Student: What is the starting design, and how does it sit on its target?

Tutor: It is a nanobody with no reliably predicted position on its target, a DUF2147 domain-containing protein from a Bacteroidota bacterium. All structures and outcomes here are computed, and none has been measured.

Student: So we have these sequences, numbered straight along each chain rather than by an antibody scheme.

Target: MKSQRLIGILFILMAGKGVPAQSIEGVWKGTSSCQIKSSPCRDEIVVYHISKDSTGKSYEVIANKMVEGKEEHMGTLNFTYDDKQKVFVSVDSARNARWDFKLTGNAMKGTLMYKGDLYRLVDVKKEN

Starting nanobody: QVQLQESGGGLVQAGGSLRLSCAAAGRTFSIYFMGWFRQAPGKEREFVGTMSWNGRELYYADSVKGRFIISRDNAKNTVYLQMNSLKPEDTAVYYCAAIGLYGFGLVPEVYWGQGTQVTVSS

Here is the predicted structure of the unmutated complex.
């Protein structure tokens, strides 16, 4: 049967390419700590929902925070993987802002640098 | 761009009360927090209190809790600071502040008013 052999070949190819050892996609929860206390910046409990973007080559991060036990949407960022530094980054050149995250197992630690200052320290872990 | 206009400062005796107002204009739909900071002569600007746009987050500095009350009139895009039981150490320039959540919502943009003087005499 010709279709059965084609299905088998496609399954092998898909299985060989589509299984990363650790997926960044999913829900990540933790803290975002304000480093500039004289600013309106406040410490937050954050929840990041991470998926591949529409191009399939980078990641969309829907960033929420916890307010009275419920998620409140703060914004959406696109991240890319910097293969040389092995970090996930999002850059807003117009605002001189850069998010950097380093993935270690099921944890991510990151920073927001804003106009040359360390603005936030982020520590999140993957939920489920 | 957001423009902020404070009013209501002045001279008041210790134990008295004063109400500050801050009206926002311009791109006000992008405001996430509005609130108050103050700066006494020779000191750094310090946090007094803030309220989120939807009213669900409200924060005060310990030094003013129980004496100062933030409120908001959404129809006028105005935040108020009711200051009660005033002390000489409350003497400062009071600044209205707004935080806008721009673009992706995670890079703060801070807008400051020009400040209004509050002087508390003993």
């Amino acid at each position: 049967m010709k279709s059965q052999r084609l299905i088998g070949i496609l399954f092998i190819l898909m299985a060989g390419k589509g299984v990363p050892a650790q997926s960044i996609e999913g829900v990540w929860k933790g803290t975002s700590s304000c480093q500039i206390k004289s600013s309106p910046c406040r410490d937050e409990i954050v929840v990041y929902h991470i998926s591949k973007d529409s191009t399939g080559k980078s990641y969309e991060v829907i960033a929420n925070k916890m307010v009275e036990g419920k998620e409140e949407h703060m914004g959406t960022l696109n991240f890319t993987y910097d293969d040389k530094q092995k970090v996930f980054v999002s850059v807003d050149s117009a605002r001189n802002a850069r998010w950097d995250f380093k993935l270690t197992g099921n944890a991510m630690k990151g920073t927001l640098m804003y106009k040359g200052d360390l603005y936030r320290l982020v520590d999140v872990k993957k939920e489920n | 761009q957001v423009q902020l206009q404070e009013s209501g400062g002045g001279l008041v005796q210790a134990g008295g009360s004063l109400r500050l107002s801050c009206a926002a204009a311009g791109r006000t739909f992008s405001i996430y927090f509005m609130g108050w900071f103050r700066q006494a002569p020779g000191k750094e600007r310090e946090f007094v209190g803030t309220m989120s746009w939807n009213g669900r987050e409200l924060y005060y500095a310990d030094s003013v809790k129980g004496r100062f009350i933030i409120s908001r009139d959404n129809a006028k895009n105005t935040v108020y600071l009711q200051m009660n039981s005033l002390k000489p150490e409350d003497t400062a320039v009071y600044y209205c502040a707004a935080i806008g959540l721009y673009g992706f919502g995670l890079v703060p943009e801070v807008y400051w008013g020009q400040g209004t003087q509050v002087t508390v005499s003993s």

Each step changes the nanobody and is compared with the reference, the best design so far. What comes of F29S in CDR1 with P108W in CDR3?

Tutor: The pair is predicted to be helpful and becomes the reference. The nanobody now settles into place, with W108 against the target's P40, C41, M74 and Y119 and hydrogen-bonded to Y119 through backbone. S29 makes no lasting contact, so the broad tryptophan ring on this largely nonpolar patch is the likelier cause.

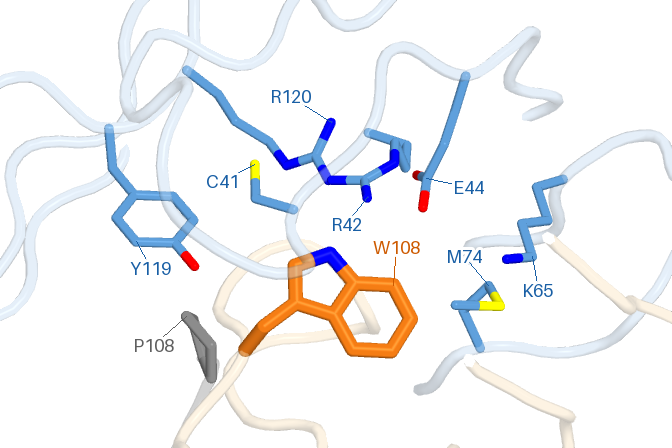
P108W near the target's C41, M74 and Y119, with the old side chain gray, the new one orange and target residues blue. These views use one predicted model apiece and draw its polar contacts as dashes; some don't hold up in repeat predictions, and the text doesn't count them.

Student: What about Y102R and F104L, both in CDR3?

Tutor: This step is predicted to be helpful, and both changes stay. The pose shifts. Binder Y102 hydrogen-bonded to the target's D92, whereas R102 lies against the target's R95, despite their like charges. Binder F104 lay among target residues including L77, F79 and W99; L104 instead meets the target's D92 with a backbone hydrogen bond. Binder Y32 also gains a hydrogen bond to target E72. With so much rearranged, the contacts give no clear explanation.

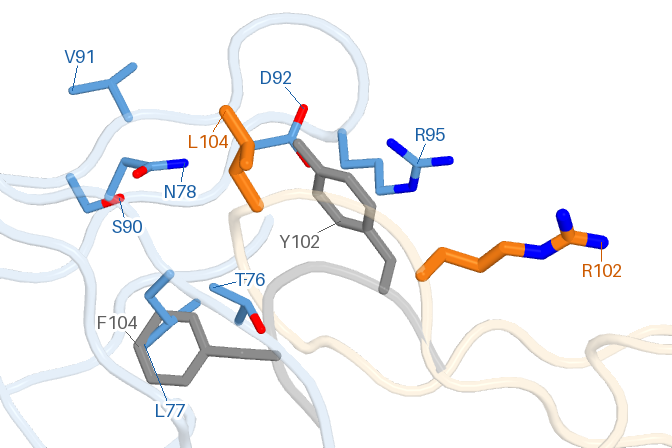
F104L and Y102R near the target's L77, D92 and R95, with the old binder laid onto the new pose.

Student: And G100L with G103S, in the same loop?

Tutor: They are predicted to be very helpful, giving a new reference. Neither new residue keeps a target contact, though G103 grazed the target's D92 and R95. Binder W108 gains a backbone hydrogen bond to target Y114, while those to target D92 disappear. Replacing flexible glycines may steady the loop, but the contacts alone don't account for the gain.

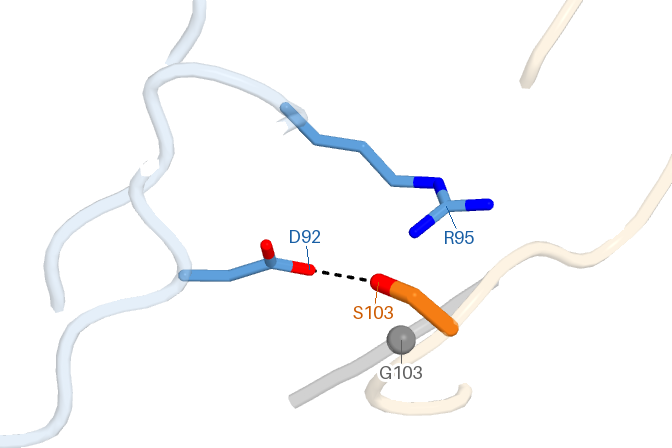
G103S near the target's D92 and R95.

Student: How does R56K in CDR2 fare with W108M?

Tutor: That combination is predicted to be very harmful, so the reference stands. Binder K56 skims the target's V67 and E68, as arginine did. M108 keeps only target P40 from the tryptophan's patch, and the bond to target Y114 goes. A slender methionine probably cannot cover the same surface.

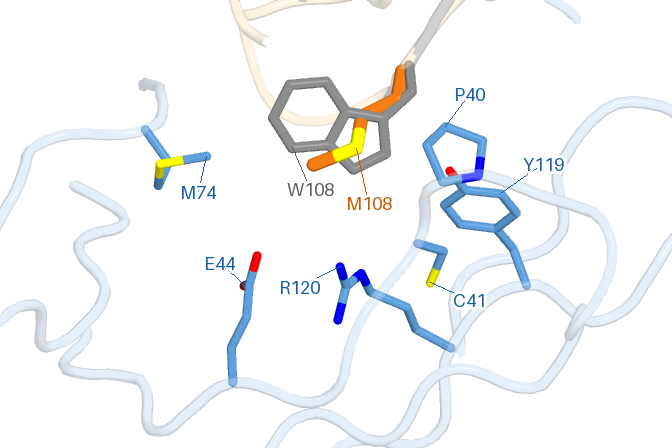
W108M near the target's P40, C41, M74 and Y119.

Student: Suppose we make F33Y in CDR1 and L106F in CDR3?

Tutor: The step is predicted to be very harmful and is dropped. Binder Y33 turns a glancing contact with target K65 into a hydrogen bond. However, L106 nestled against the target's A63, M74, L77 and W99, and F106 retains only A63 and W99. Binder W108 also loses its bond to target Y114. A rigid ring may fit this hydrophobic spot less well than leucine.

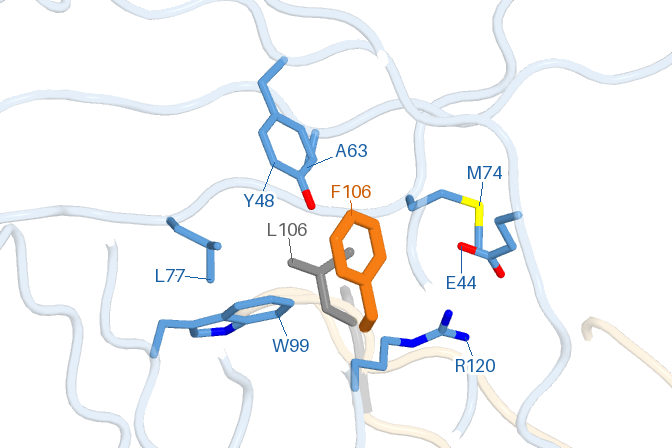
L106F near the target's A63, M74, L77 and W99.

Student: What happens with I99L and W108L in CDR3?

Tutor: These are predicted to be very harmful too, and neither is kept. Binder residue 99 rests on target P40 either way, but L108 merely brushes the target's P40 and Y119. Being hydrophobic seems insufficient at 108 without the tryptophan's breadth.

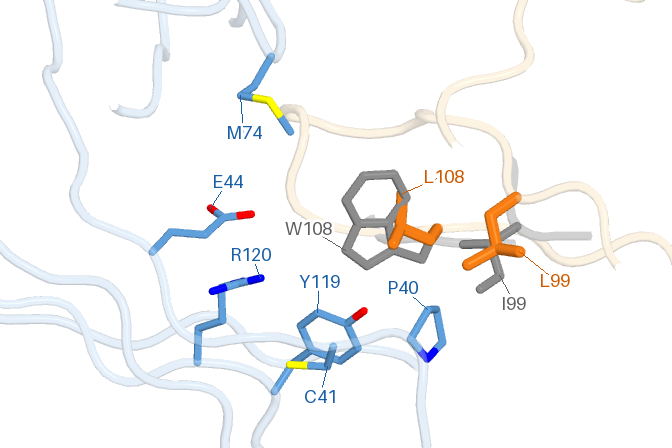
W108L and I99L near the target's P40, M74 and Y119.

Student: How about N54F in CDR2 with V110Y in CDR3?

Tutor: We keep the reference, as this pair is predicted to be very harmful. Binder N54 grazed target E72 and V110 leaned on target P40; afterwards the nanobody has no dependable placement. Tyrosine might crowd the proline, but either change could be responsible.

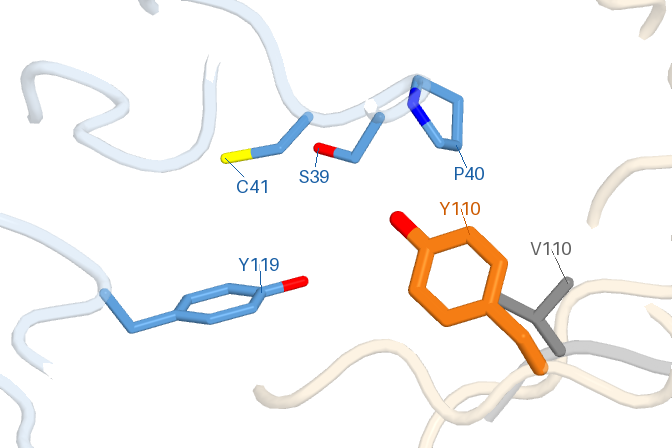
V110Y near the target's S39, P40 and C41.

Student: And R56E with G105T in CDR3?

Tutor: Together they are predicted to be harmful and are set aside. Binder T105 reaches the target's D92 and A97 and forms a backbone hydrogen bond with its W99, where glycine had no stable contact. But E56 brings negative charge close to target E72, and binder Y59 leaves target R42. Repulsion may outweigh the new packing.

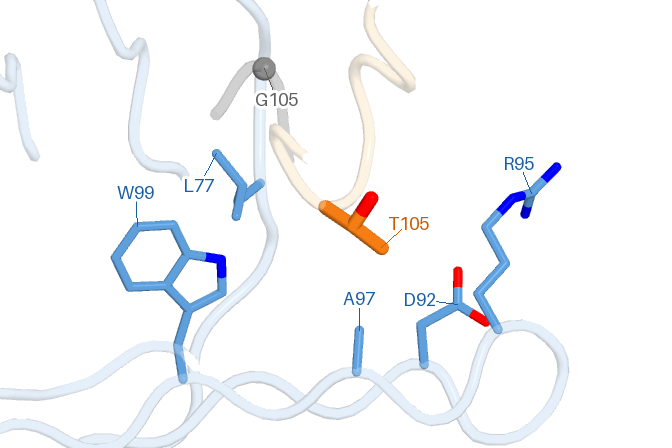
G105T near the target's D92, A97 and W99, with the old binder laid onto the new pose.

Student: What do L104A and G105I do?

Tutor: They are predicted to be helpful, and the reference takes both. Binder residue 104 touches the target only lightly before and after. I105 makes the same backbone bond to target W99 as threonine, and packs against the target's D92, R95, A97 and Y114. Binder V107 gains target Y119, and W108's backbone bond moves there from target Y114. The larger nonpolar side chain at 105 plausibly fills space that glycine left empty.

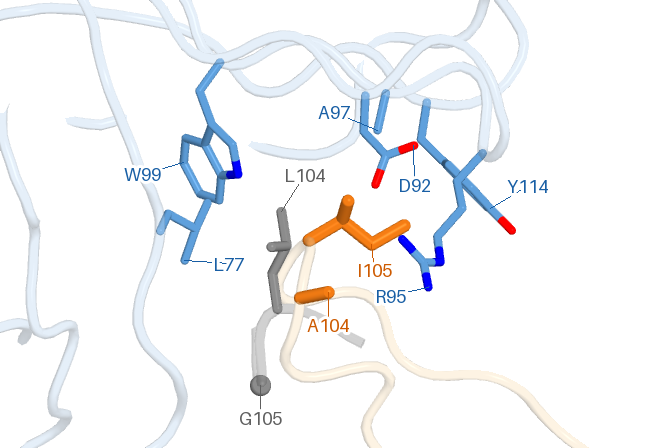
G105I and L104A near the target's D92, R95, A97 and Y114, with the old binder laid onto the new pose.

Student: What if S29F is paired with W108E?

Tutor: That is predicted to be very harmful, so both are discarded. The nanobody adopts a different pose. Binder residue 29 still has no lasting contact, and E108 holds none of the tryptophan's partners. A charged carboxylate is presumably a poor match for the target's P40, C41 and M74.

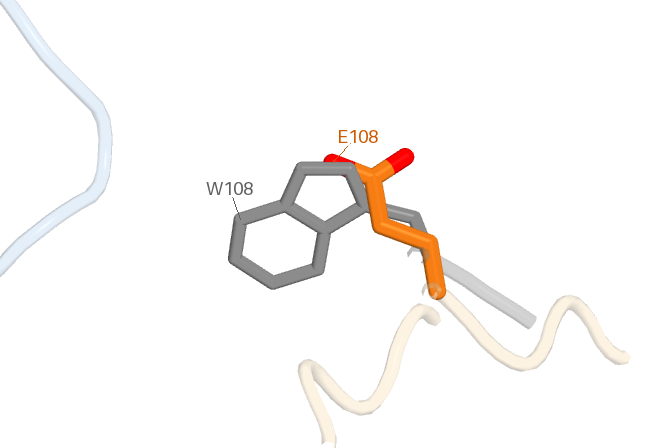
W108E, with the old binder laid onto the new pose and no target residue near enough to draw.

Student: And V107Y with W108P?

Tutor: This step is predicted to be very harmful, leaving the reference in place. Binder V107 lay against the target's Y114 and Y119; Y107 meets its A97, L112 and Y114, while binder I105 loses A97 and Y114. P108 touches the target's P40 and Y119 but misses C41 and M74, and proline has no backbone NH to donate. The tyrosine may displace its neighbor, compounding the loss of tryptophan.

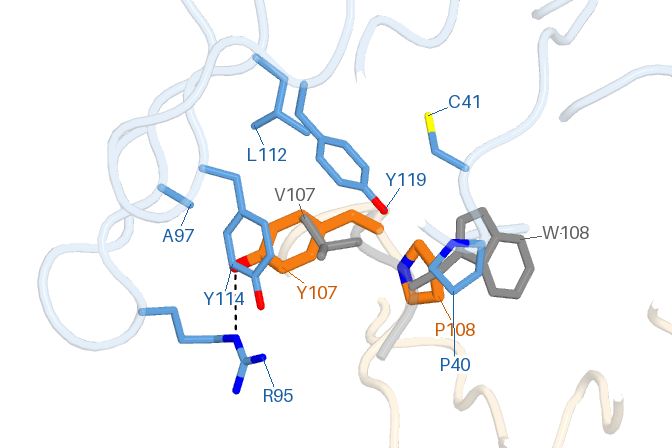
V107Y and W108P near the target's P40, A97, Y114 and Y119.

Student: What about Y32F in CDR1 and E109Q in CDR3?

Tutor: The pair is predicted to be harmless, with no real gain, so the reference is unchanged. Binder F32 stays on target M74 but lacks the hydroxyl that bonded to target E72. Q109 loses glutamate's hydrogen bond to target Y114. Neither bond appears essential.

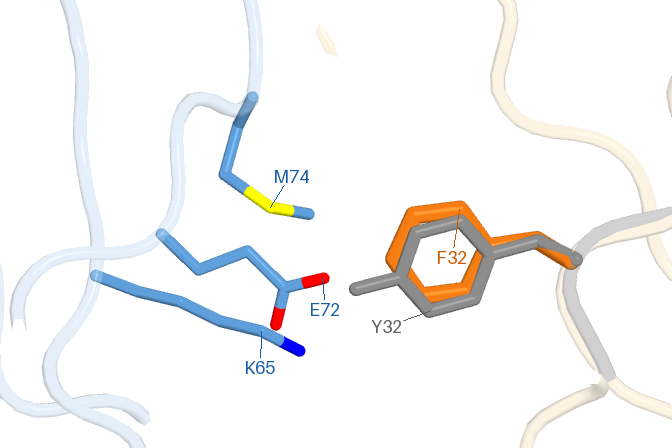
Y32F near the target's K65, E72 and M74.

Student: How do W53S in CDR2 and I99V turn out?

Tutor: They are predicted to be helpful and are carried forward. Binder residue 53 has no persistent contact in either form, and V99 rests on target P40 as isoleucine did. Binder R56 now packs against target E68. Smaller side chains might let the loops settle, but the contacts explain little.

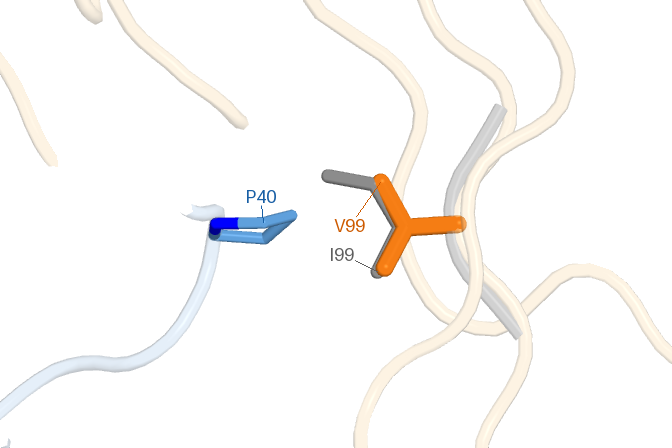
I99V near the target's P40.

Student: And Y32F together with F33R?

Tutor: This combination is predicted to be very harmful and isn't adopted. Binder F32 gives up the target's E72 and M74 and only grazes its H73, while residue 33 trades a faint contact with target K65 for one with P40. Framework residues F37 and F47 lose the target's S39, P40 and R42. Since Y32F was tolerated earlier, suspicion falls on the arginine, whose charge may sit badly near target K65.

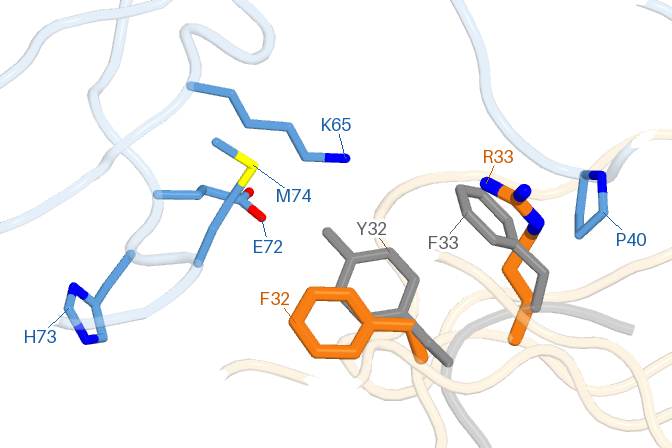
Y32F and F33R near the target's P40, K65, H73 and M74.

Student: What follows from Y32R with L101I in CDR3?

Tutor: They are predicted to be harmful, so the reference holds. Binder R32 keeps target M74 and forms a salt bridge with target E72 and a hydrogen bond to the backbone of target H73. Yet I101 hardly reaches M74, on which leucine packed, and binder I105 and V107 lose the target's Y114 and Y119, respectively. The new polar bonds apparently don't repay the lost packing.

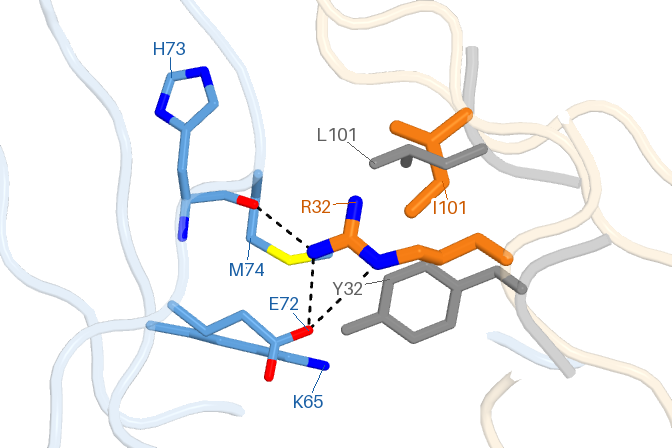
Y32R and L101I near the target's E72, H73 and M74.

Student: Which design is best overall?

Tutor: The one carrying F29S, W53S, I99V, G100L, Y102R, G103S, L104A, G105I and P108W. Its interface is confidently modelled, and it is predicted to bind far better than the start.

Final nanobody: QVQLQESGGGLVQAGGSLRLSCAAAGRTSSIYFMGWFRQAPGKEREFVGTMSSNGRELYYADSVKGRFIISRDNAKNTVYLQMNSLKPEDTAVYYCAAVLLRSAILVWEVYWGQGTQVTVSS

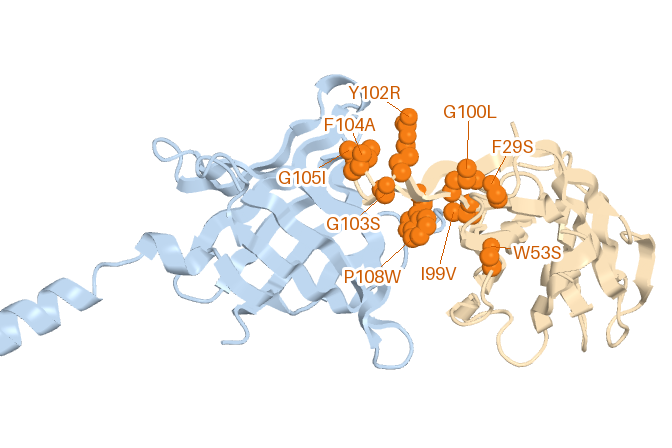
The final complex, with the target pale blue, the binder pale orange and side chains that differ from the start as orange spheres.

Student: What does this target want from a binder?

Tutor: The predictions favor close nonpolar packing, led by CDR3. They favor tryptophan at binder position 108, over the target's P40, C41 and M74; every step replacing it is predicted to be very harmful. They also favor aliphatic side chains nearby: I105 by the target's A97 and Y114, L106 on its M74, L77 and W99, V107 on its Y114 and Y119, L101 on its M74, and V99 and V110 on its P40. Backbone hydrogen bonds to the target's W99 and Y119 accompany this packing.

Around that core, binder Y32 covers target M74, framework F37 and F47 meet the target's loop from S39 to R42, and E57 forms a salt bridge with target K65.

Because changes came in pairs, the cautions are inferences. The predictions lean against aromatic rings at binder positions 106, 107 and 110, arginine at 33, negative charge at 56, and trading snug packing for extra polar bonds.